Interviewer: A lone tryptophan stands out at this site on the target, a bacterial YdhG-like domain-containing protein. The binder is a nanobody, numbered sequentially along its chain.

The target sequence is: MTSRKAKPKTIDEYLAGVKADYREALEKLRQTIRAVVPNAEECISYGIPAFRLNGRLLVGFGAWADHCSFYPMSSTTLRKFQRDMKNFQTSKGTLRFSPDKPLPARFVKKLVQARIAENRG

The starting nanobody is: EVQLVESGGGLVQPGGSLTLSCAASGFTDSINLMAWYRQAPGKKRELVAFILPLGDKNYMDSVKGRFTISRDNAKNSVYLQMNSLRAEDTAVYYCAAHIFETDSSSWGQGTLVTVSS

Backbone model:
Amino acid sequence: MTSRKAKPKTIDEYLAGVKADYREALEKLRQTIRAVVPNAEECISYGIPAFRLNGRLLVGFGAWADHCSFYPMSSTTLRKFQRDMKNFQTSKGTLRFSPDKPLPARFVKKLVQARIAENRG
Amino acid sequence: EVQLVESGGGLVQPGGSLTLSCAASGFTDSINLMAWYRQAPGKKRELVAFILPLGDKNYMDSVKGRFTISRDNAKNSVYLQMNSLRAEDTAVYYCAAHIFETDSSSWGQGTLVTVSS
Repeated sequence: MTSRKAKPKTIDEYLAGVKADYREALEKLRQTIRAVVPNAEECISYGIPAFRLNGRLLVGFGAWADHCSFYPMSSTTLRKFQRDMKNFQTSKGTLRFSPDKPLPARFVKKLVQARIAENRG
Repeated sequence: EVQLVESGGGLVQPGGSLTLSCAASGFTDSINLMAWYRQAPGKKRELVAFILPLGDKNYMDSVKGRFTISRDNAKNSVYLQMNSLRAEDTAVYYCAAHIFETDSSSWGQGTLVTVSS
């Protein structure tokens, strides 16, 4: 039987199923995002933790077998910060990081702020 | 606009293999997630597997270990290698592309996979 437990419907439920060091790193990322945009709605989109602002997807993140990912969800946003991204594996609105080498909070804040501006206009 | 064309469906015996292909065209630079869904007669469409641009992927439980999703970003294509096929895998398989920025999806017209003795 392949689907006996429920798919996570909230970020809390998602993180409960994640390894402890990954959970700690992603919780820090989550709180950094919330500090920039406290009125964003947390959600699960395609099984991936995400934030919506005014009904539109803003950013997201996820835990995988051997890494974490941050999703600014915009290739335009990533192109704006290409020089800052030199040390990260990136493609099409995705950044990878290890839980023991998290993205700097200041960098996350810049990305979230750029995404807020892009969603407005 | 994104257009998706699936291919590779057909009739196969239980235990057999098929490779599904899906090519995206049009406005493809913003595609984040590519996925395969399936719909068996009389059932709701269900997500089979998805893949993100750097290869992050996930599968429904019943296909883990049997199906492999992959993508070629240069060709804007996604593939589903289906091995050890079972009768319950019979369905129309749909390719999907999702753009997170606009929360929009594009769908192919589907390719039929029939697993029968």

What kind of evidence do we have?

Designer: The structures and binding outcomes are all computational estimates, and none has been measured.

Interviewer: With the starting design as the current lead, should I expect asparagine 58 to isoleucine, plus histidine 98 to phenylalanine, to boost binding?

Designer: No, expect a decline. Asn58 in CDR2 has no steady partner, while His98 in CDR3 rests against the target's Tyr46 and hydrogen-bonds to it. Phenylalanine cannot form that bond, but the mutant has no reliable pose to show which replacement matters.

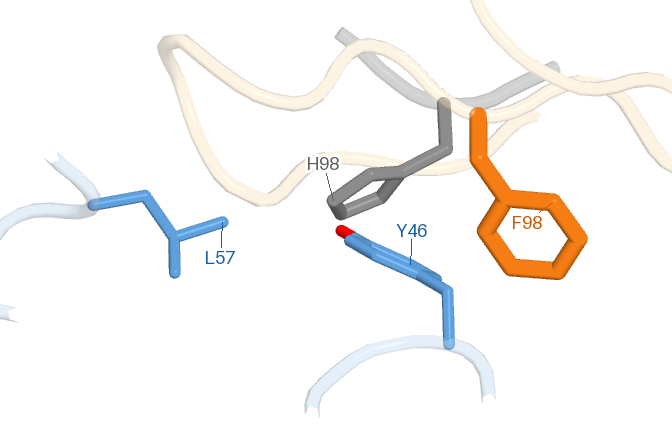
Histidine 98 to phenylalanine near target Tyr46 and Leu57, with the old side chain gray, the new one orange and target residues blue. The close-ups each come from a single predicted structure, whose polar contacts are dashed; some don't hold up in repeat predictions, and the text doesn't count them.

Interviewer: How does leucine 54 to phenylalanine fare alongside histidine 98 to phenylalanine?

Designer: It is predicted to fare worse. Leu54 in CDR2 nestles against the target's Gln89, Thr90, Ser91, Thr94 and Arg96, and its backbone hydrogen-bonds to Arg96. A ring might crowd that space, though the pose is uncertain and His98 changes too.

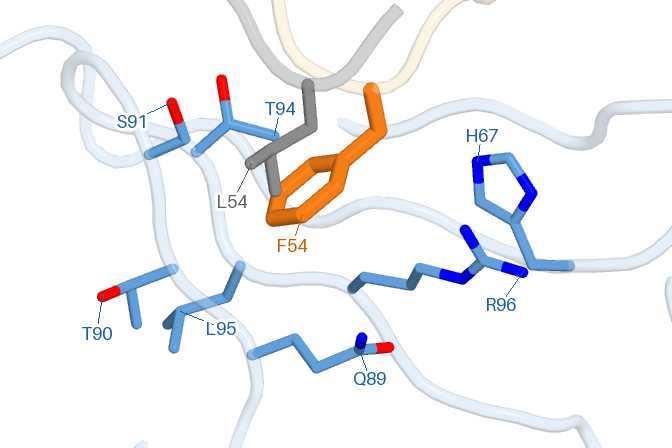
Leucine 54 to phenylalanine near target Thr90, Ser91, Thr94 and Arg96.

Interviewer: Tell me whether asparagine 32 to tyrosine, with aspartate 56 to glutamine, affects binding.

Designer: It seems to: predicted binding weakens sharply. Asn32 in CDR1 hydrogen-bonds to the target's Lys92 backbone. Asp56 in CDR2 hydrogen-bonds to target Trp64, His67 and Ser69 and forms a salt bridge with Arg96. No dependable pose emerges, but glutamine lacks the charge that bridge needs.

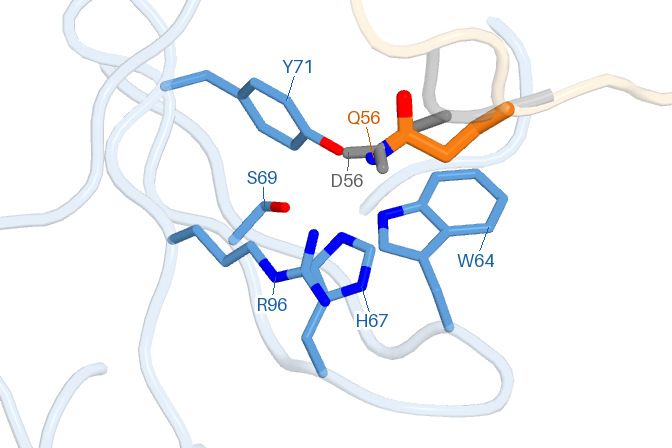
Aspartate 56 to glutamine near target Trp64, His67, Ser69 and Arg96.

Interviewer: Is proline 53 to aspartate, with histidine 98 to leucine, harmful or helpful?

Designer: Neither; the prediction is roughly neutral, so the current lead stays. In CDR2, Pro53 lies against target Ser91 and Lys92, whereas Asp53 hydrogen-bonds to Ser91. Leu98 still touches target Tyr46, without the hydrogen bond. The binder's Asn32 loses its bond to target Lys92 while its Asp29 gains one, so gains may offset losses.

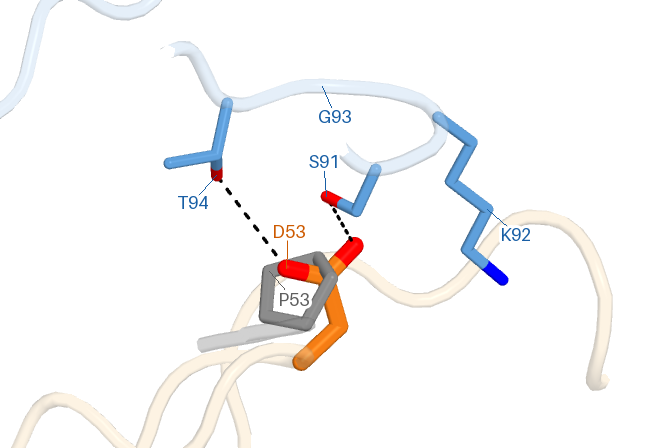
Proline 53 to aspartate near target Ser91 and Lys92.

Interviewer: Does leucine 33 to phenylalanine, with aspartate 103 to glutamate, retain, exceed or fall short of the current lead's binding?

Designer: It is expected to fall short. Leu33 in CDR1 leans on target Tyr46, and Asp103 in CDR3 forms a salt bridge with target Arg52 while touching Leu57. Both replacements add size, which may spoil the fit, though the mutant's placement is unclear.

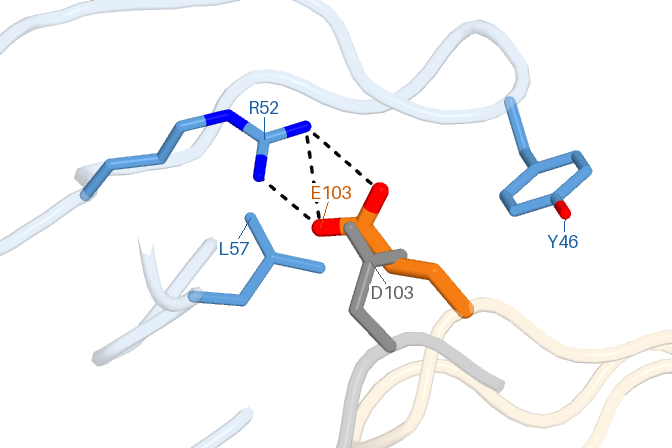
Aspartate 103 to glutamate near target Tyr46, Arg52 and Leu57.

Interviewer: Does leucine 52 to valine, with aspartate 56 to leucine, leave binding intact?

Designer: No, it severely impairs predicted binding, leaving no trustworthy pose. Leu52 in CDR2 meets the target's Trp64 and Tyr71, which the shorter valine may struggle to reach. Leucine at 56 roughly matches aspartate's shape but offers neither its charge nor its hydrogen bonds.

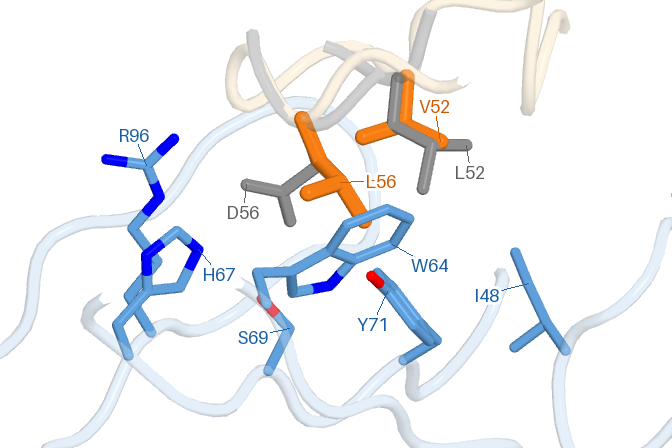
Aspartate 56 to leucine and leucine 52 to valine, overlaid on the current lead's pose near target Trp64, Tyr71 and Arg96.

Interviewer: Should I expect a boost from lysine 57 to tryptophan with glutamate 101 to tyrosine?

Designer: No, expect a decline. Lys57 in CDR2 only grazes target Trp64, and Glu101 in CDR3 sits near the target's similarly charged Glu118. Removing that repulsion sounds useful, so the old contacts don't explain the result, and the new ones are unresolved.

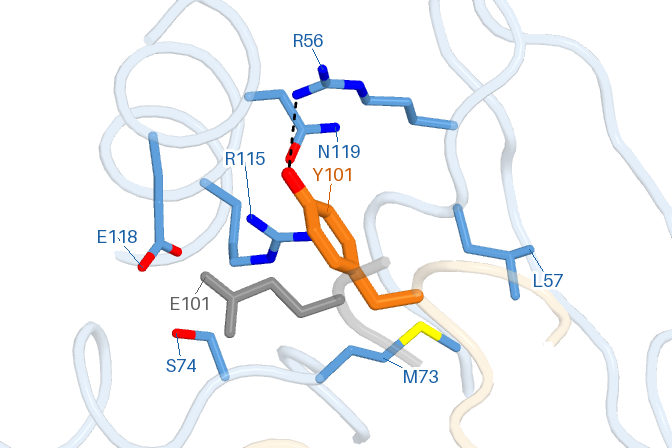
Glutamate 101 to tyrosine near target Met73, Ser74 and Glu118.

Interviewer: How does lysine 57 to threonine fare with histidine 98 to phenylalanine?

Designer: It fares worse in the prediction, with no settled pose. Lys57 has little contact to lose, and phenylalanine again removes the hydrogen bond to target Tyr46. Either replacement could be responsible.

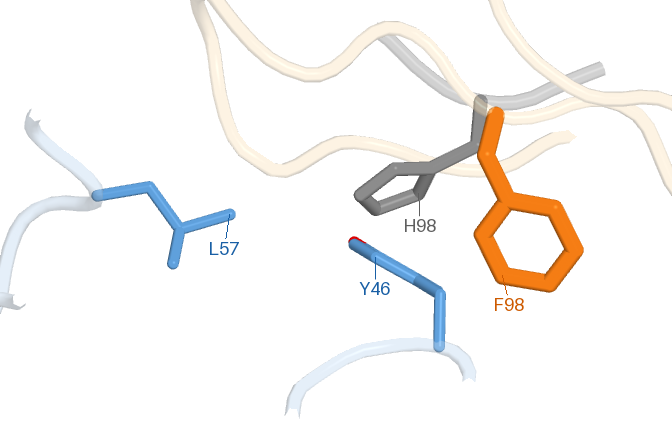
Histidine 98 to phenylalanine beside target Tyr46 and Leu57.

Interviewer: Does glycine 55 to glutamine, with aspartate 56 to valine, affect binding?

Designer: It seems to: computed binding weakens greatly. Gly55 just brushes target Arg96, but its flexibility may help CDR2 turn. Valine cannot reproduce Asp56's salt bridge to that arginine. Both explanations are inferences, as the mutant cannot be placed reliably.

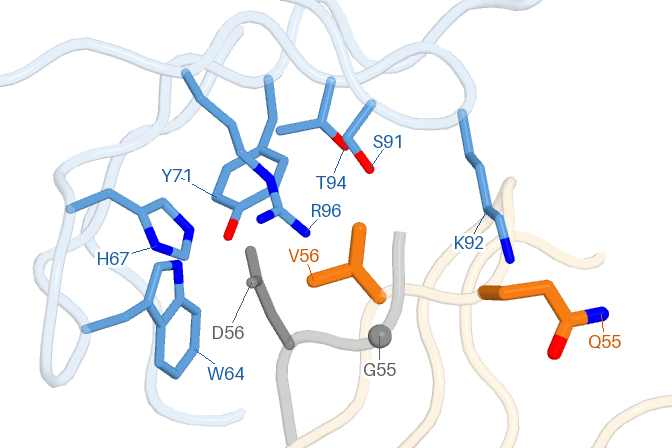
Aspartate 56 to valine and glycine 55 to glutamine near target Trp64, His67 and Arg96.

Interviewer: Is leucine 54 to serine, with histidine 98 to phenylalanine, harmful or helpful?

Designer: Roughly neutral, as modelled, and neither is carried forward. Ser54 gives up most of leucine's packing but keeps contact with target Thr94 and the backbone bond to Arg96. Phe98 rests on target Tyr46, so histidine's hydrogen bond appears dispensable here. Elsewhere, the binder's Phe100 gains target Leu57, while its Asn32 and Pro53 lose target Lys92 and Ser91, respectively.

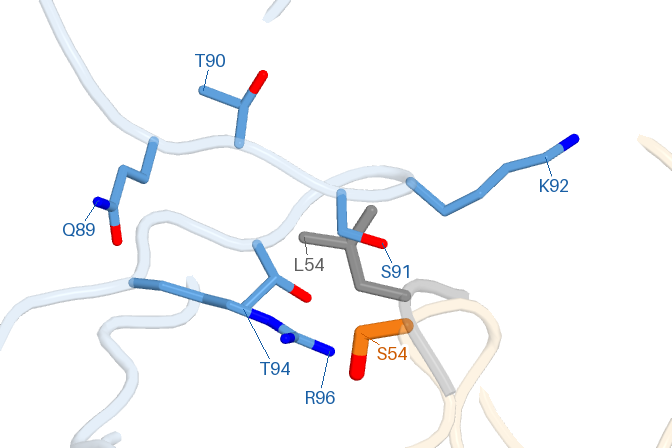
Leucine 54 to serine near target Ser91, Thr94 and Arg96.

Interviewer: Does phenylalanine 100 to methionine, with glutamate 101 to isoleucine, match, exceed or fall short of the current lead?

Designer: Its predicted binding falls short. Phe100 in CDR3 presses on target Met73, and flexible methionine may pack less well than a ring. Isoleucine removes the charge near target Glu118, but the pose is doubtful and the effects cannot be separated.

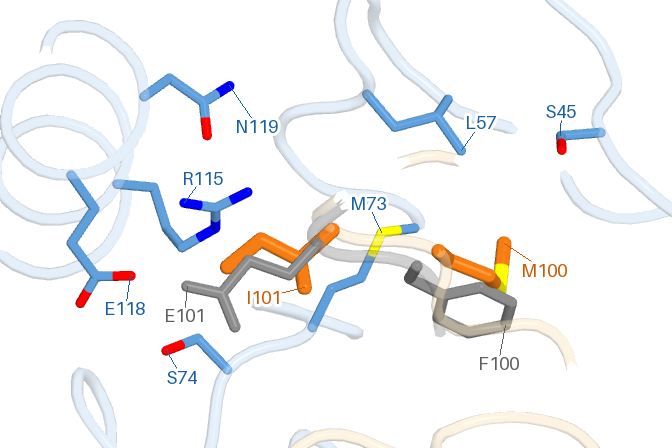
Glutamate 101 to isoleucine and phenylalanine 100 to methionine near target Leu57, Met73 and Glu118.

Interviewer: Does aspartate 56 to tyrosine, with phenylalanine 100 to tyrosine, leave binding intact?

Designer: No, binding is expected to suffer badly, and no clear pose emerges. Position 100, beside target Met73, merely gains a hydroxyl, whereas 56 trades its compact charge beside target Arg96 for a bulky ring. Every mutant lacking Asp56 drops steeply, which implicates that loss, although it never occurs alone.

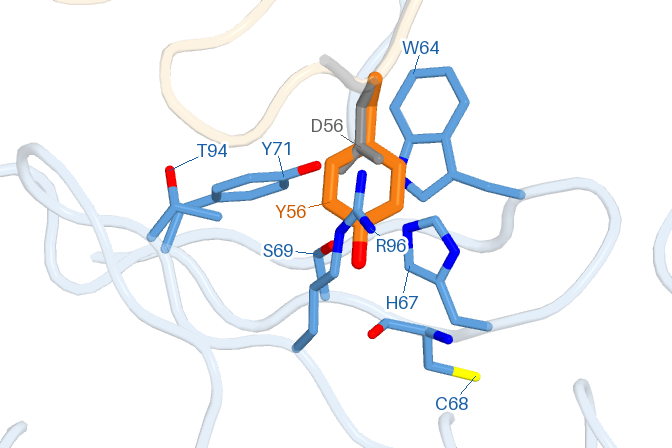
Aspartate 56 to tyrosine, overlaid on the current lead's pose near target Trp64, His67 and Arg96.

Interviewer: Should I expect phenylalanine 50 to glutamate, with leucine 54 to lysine, to boost binding?

Designer: No, expect a large decline. Phe50 in CDR2 sits against the target's Ile48 and Trp64. Glutamate could bury a charge on that hydrophobic patch, and lysine at 54 could repel target Arg96, though there is no firm pose to support either idea.

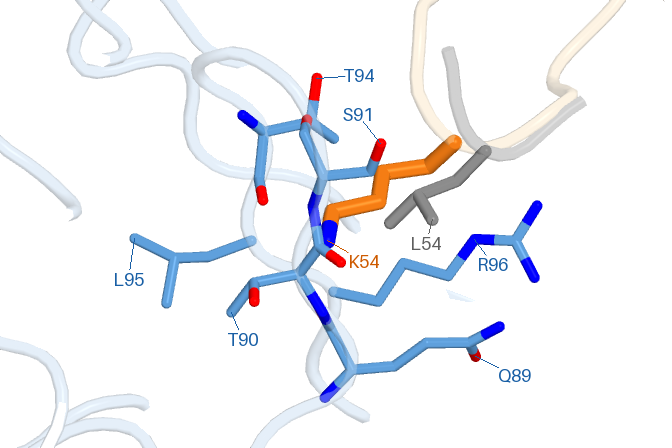
Leucine 54 to lysine, overlaid on the current lead's pose near target Gln89, Thr94 and Arg96.

Interviewer: How does phenylalanine 50 to glutamine fare with phenylalanine 100 to tryptophan?

Designer: It is predicted to fare better, and becomes the current lead. Gln50 exchanges hydrophobic packing for a hydrogen bond to the target's Tyr46 backbone. Trp100 keeps target Met73, adds Tyr46, Leu57 and Tyr71, and hydrogen-bonds to Ser45. The binder's Asn58 also settles against target Trp64. The larger ring plausibly fills more space, but the credit belongs to the pair.

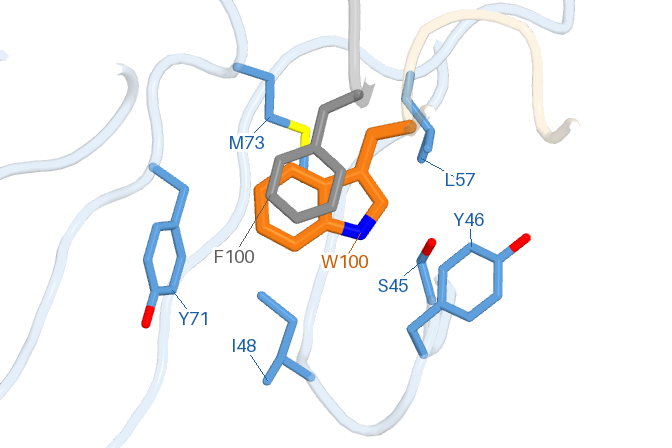
Phenylalanine 100 to tryptophan near target Ser45, Tyr46, Leu57, Tyr71 and Met73.

Interviewer: Tell me whether glutamine 50 to tryptophan, with leucine 54 to tyrosine, affects that lead's binding.

Designer: It seems to: modelled binding weakens, so both are dropped. Trp50 keeps the bond to the target's Tyr46 backbone. Tyr54 shifts toward target Lys92 and Gly93, bonding to Ser91's backbone but losing Arg96. The binder's Trp100 loses target Tyr46, while its Glu101 gains a backbone bond to target Arg56. The added bulk may unsettle the fit.

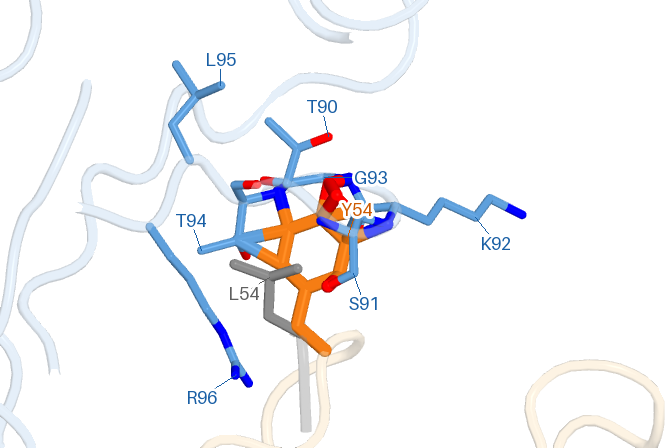
Leucine 54 to tyrosine near target Ser91, Lys92, Gly93 and Arg96.

Interviewer: Is asparagine 32 to glutamate, with proline 53 to serine, harmful or helpful?

Designer: Helpful, by a large predicted margin, and both are kept. In the current lead, Asn32 and Pro53 only skim the target. Now Glu32 hydrogen-bonds to target Ser91 and Thr94 and touches Gly93, while Ser53 also bonds to Ser91. The binder's Glu101 gains target Met73 and Ser75. These additions seem to outweigh losing Asp56's bond to target Trp64 and Trp100's contact with target Tyr46.

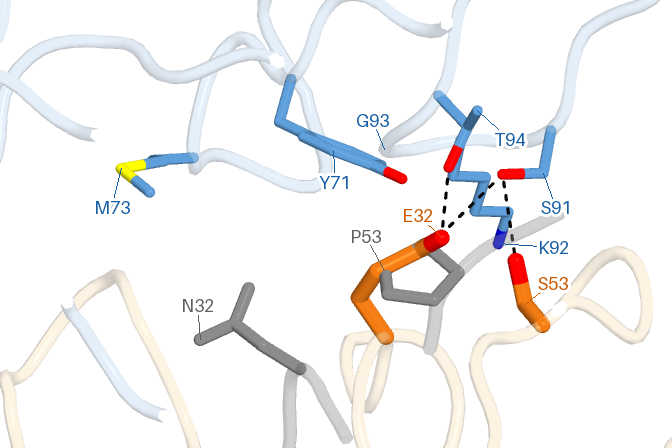
Asparagine 32 to glutamate and proline 53 to serine near target Ser91, Gly93 and Thr94.

Interviewer: Which design comes out best overall?

Designer: The one carrying Glu32, Gln50, Ser53 and Trp100, which has a confidently modelled interface and is predicted to bind far better than the start.

Its sequence is: EVQLVESGGGLVQPGGSLTLSCAASGFTDSIELMAWYRQAPGKKRELVAQILSLGDKNYMDSVKGRFTISRDNAKNSVYLQMNSLRAEDTAVYYCAAHIWETDSSSWGQGTLVTVSS

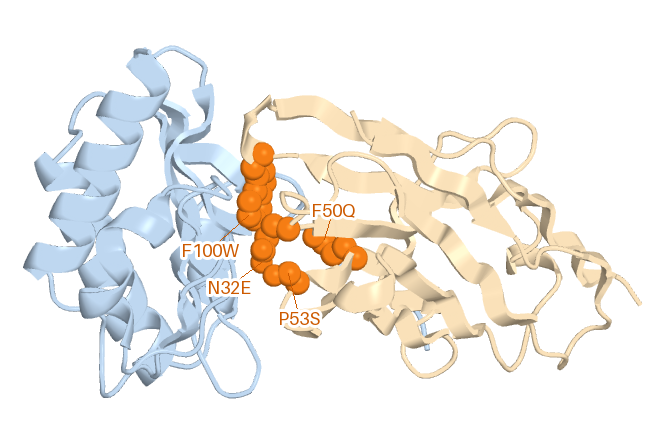
The whole final complex, with the target pale blue, the binder pale orange and side chains that differ from the start as orange spheres.

Interviewer: What does this target want from a binder?

Designer: The predictions favor a compact negative charge at 56, where aspartate meets the target's Trp64, His67 and Arg96. They favor glutamate at 32 with serine at 53, hydrogen-bonding to the target's Ser91 loop. They also favor neutral, polar glutamine at 50 with tryptophan at 100, whose broad ring covers target Ile48, Leu57, Tyr71 and Met73.

Around these, the binder's Leu33 and His98 lie against target Tyr46, its Leu52 and Leu54 supply hydrophobic packing, and its Asp103 pairs with target Arg52. Position 98 tolerates leucine or phenylalanine in some combinations, and 54 can accept serine.

Above all, the predictions argue against replacing Asp56, and they also discourage rings or lysine at 54 and glutamate at 50. Because the replacements come in pairs, each single-position preference remains an inference.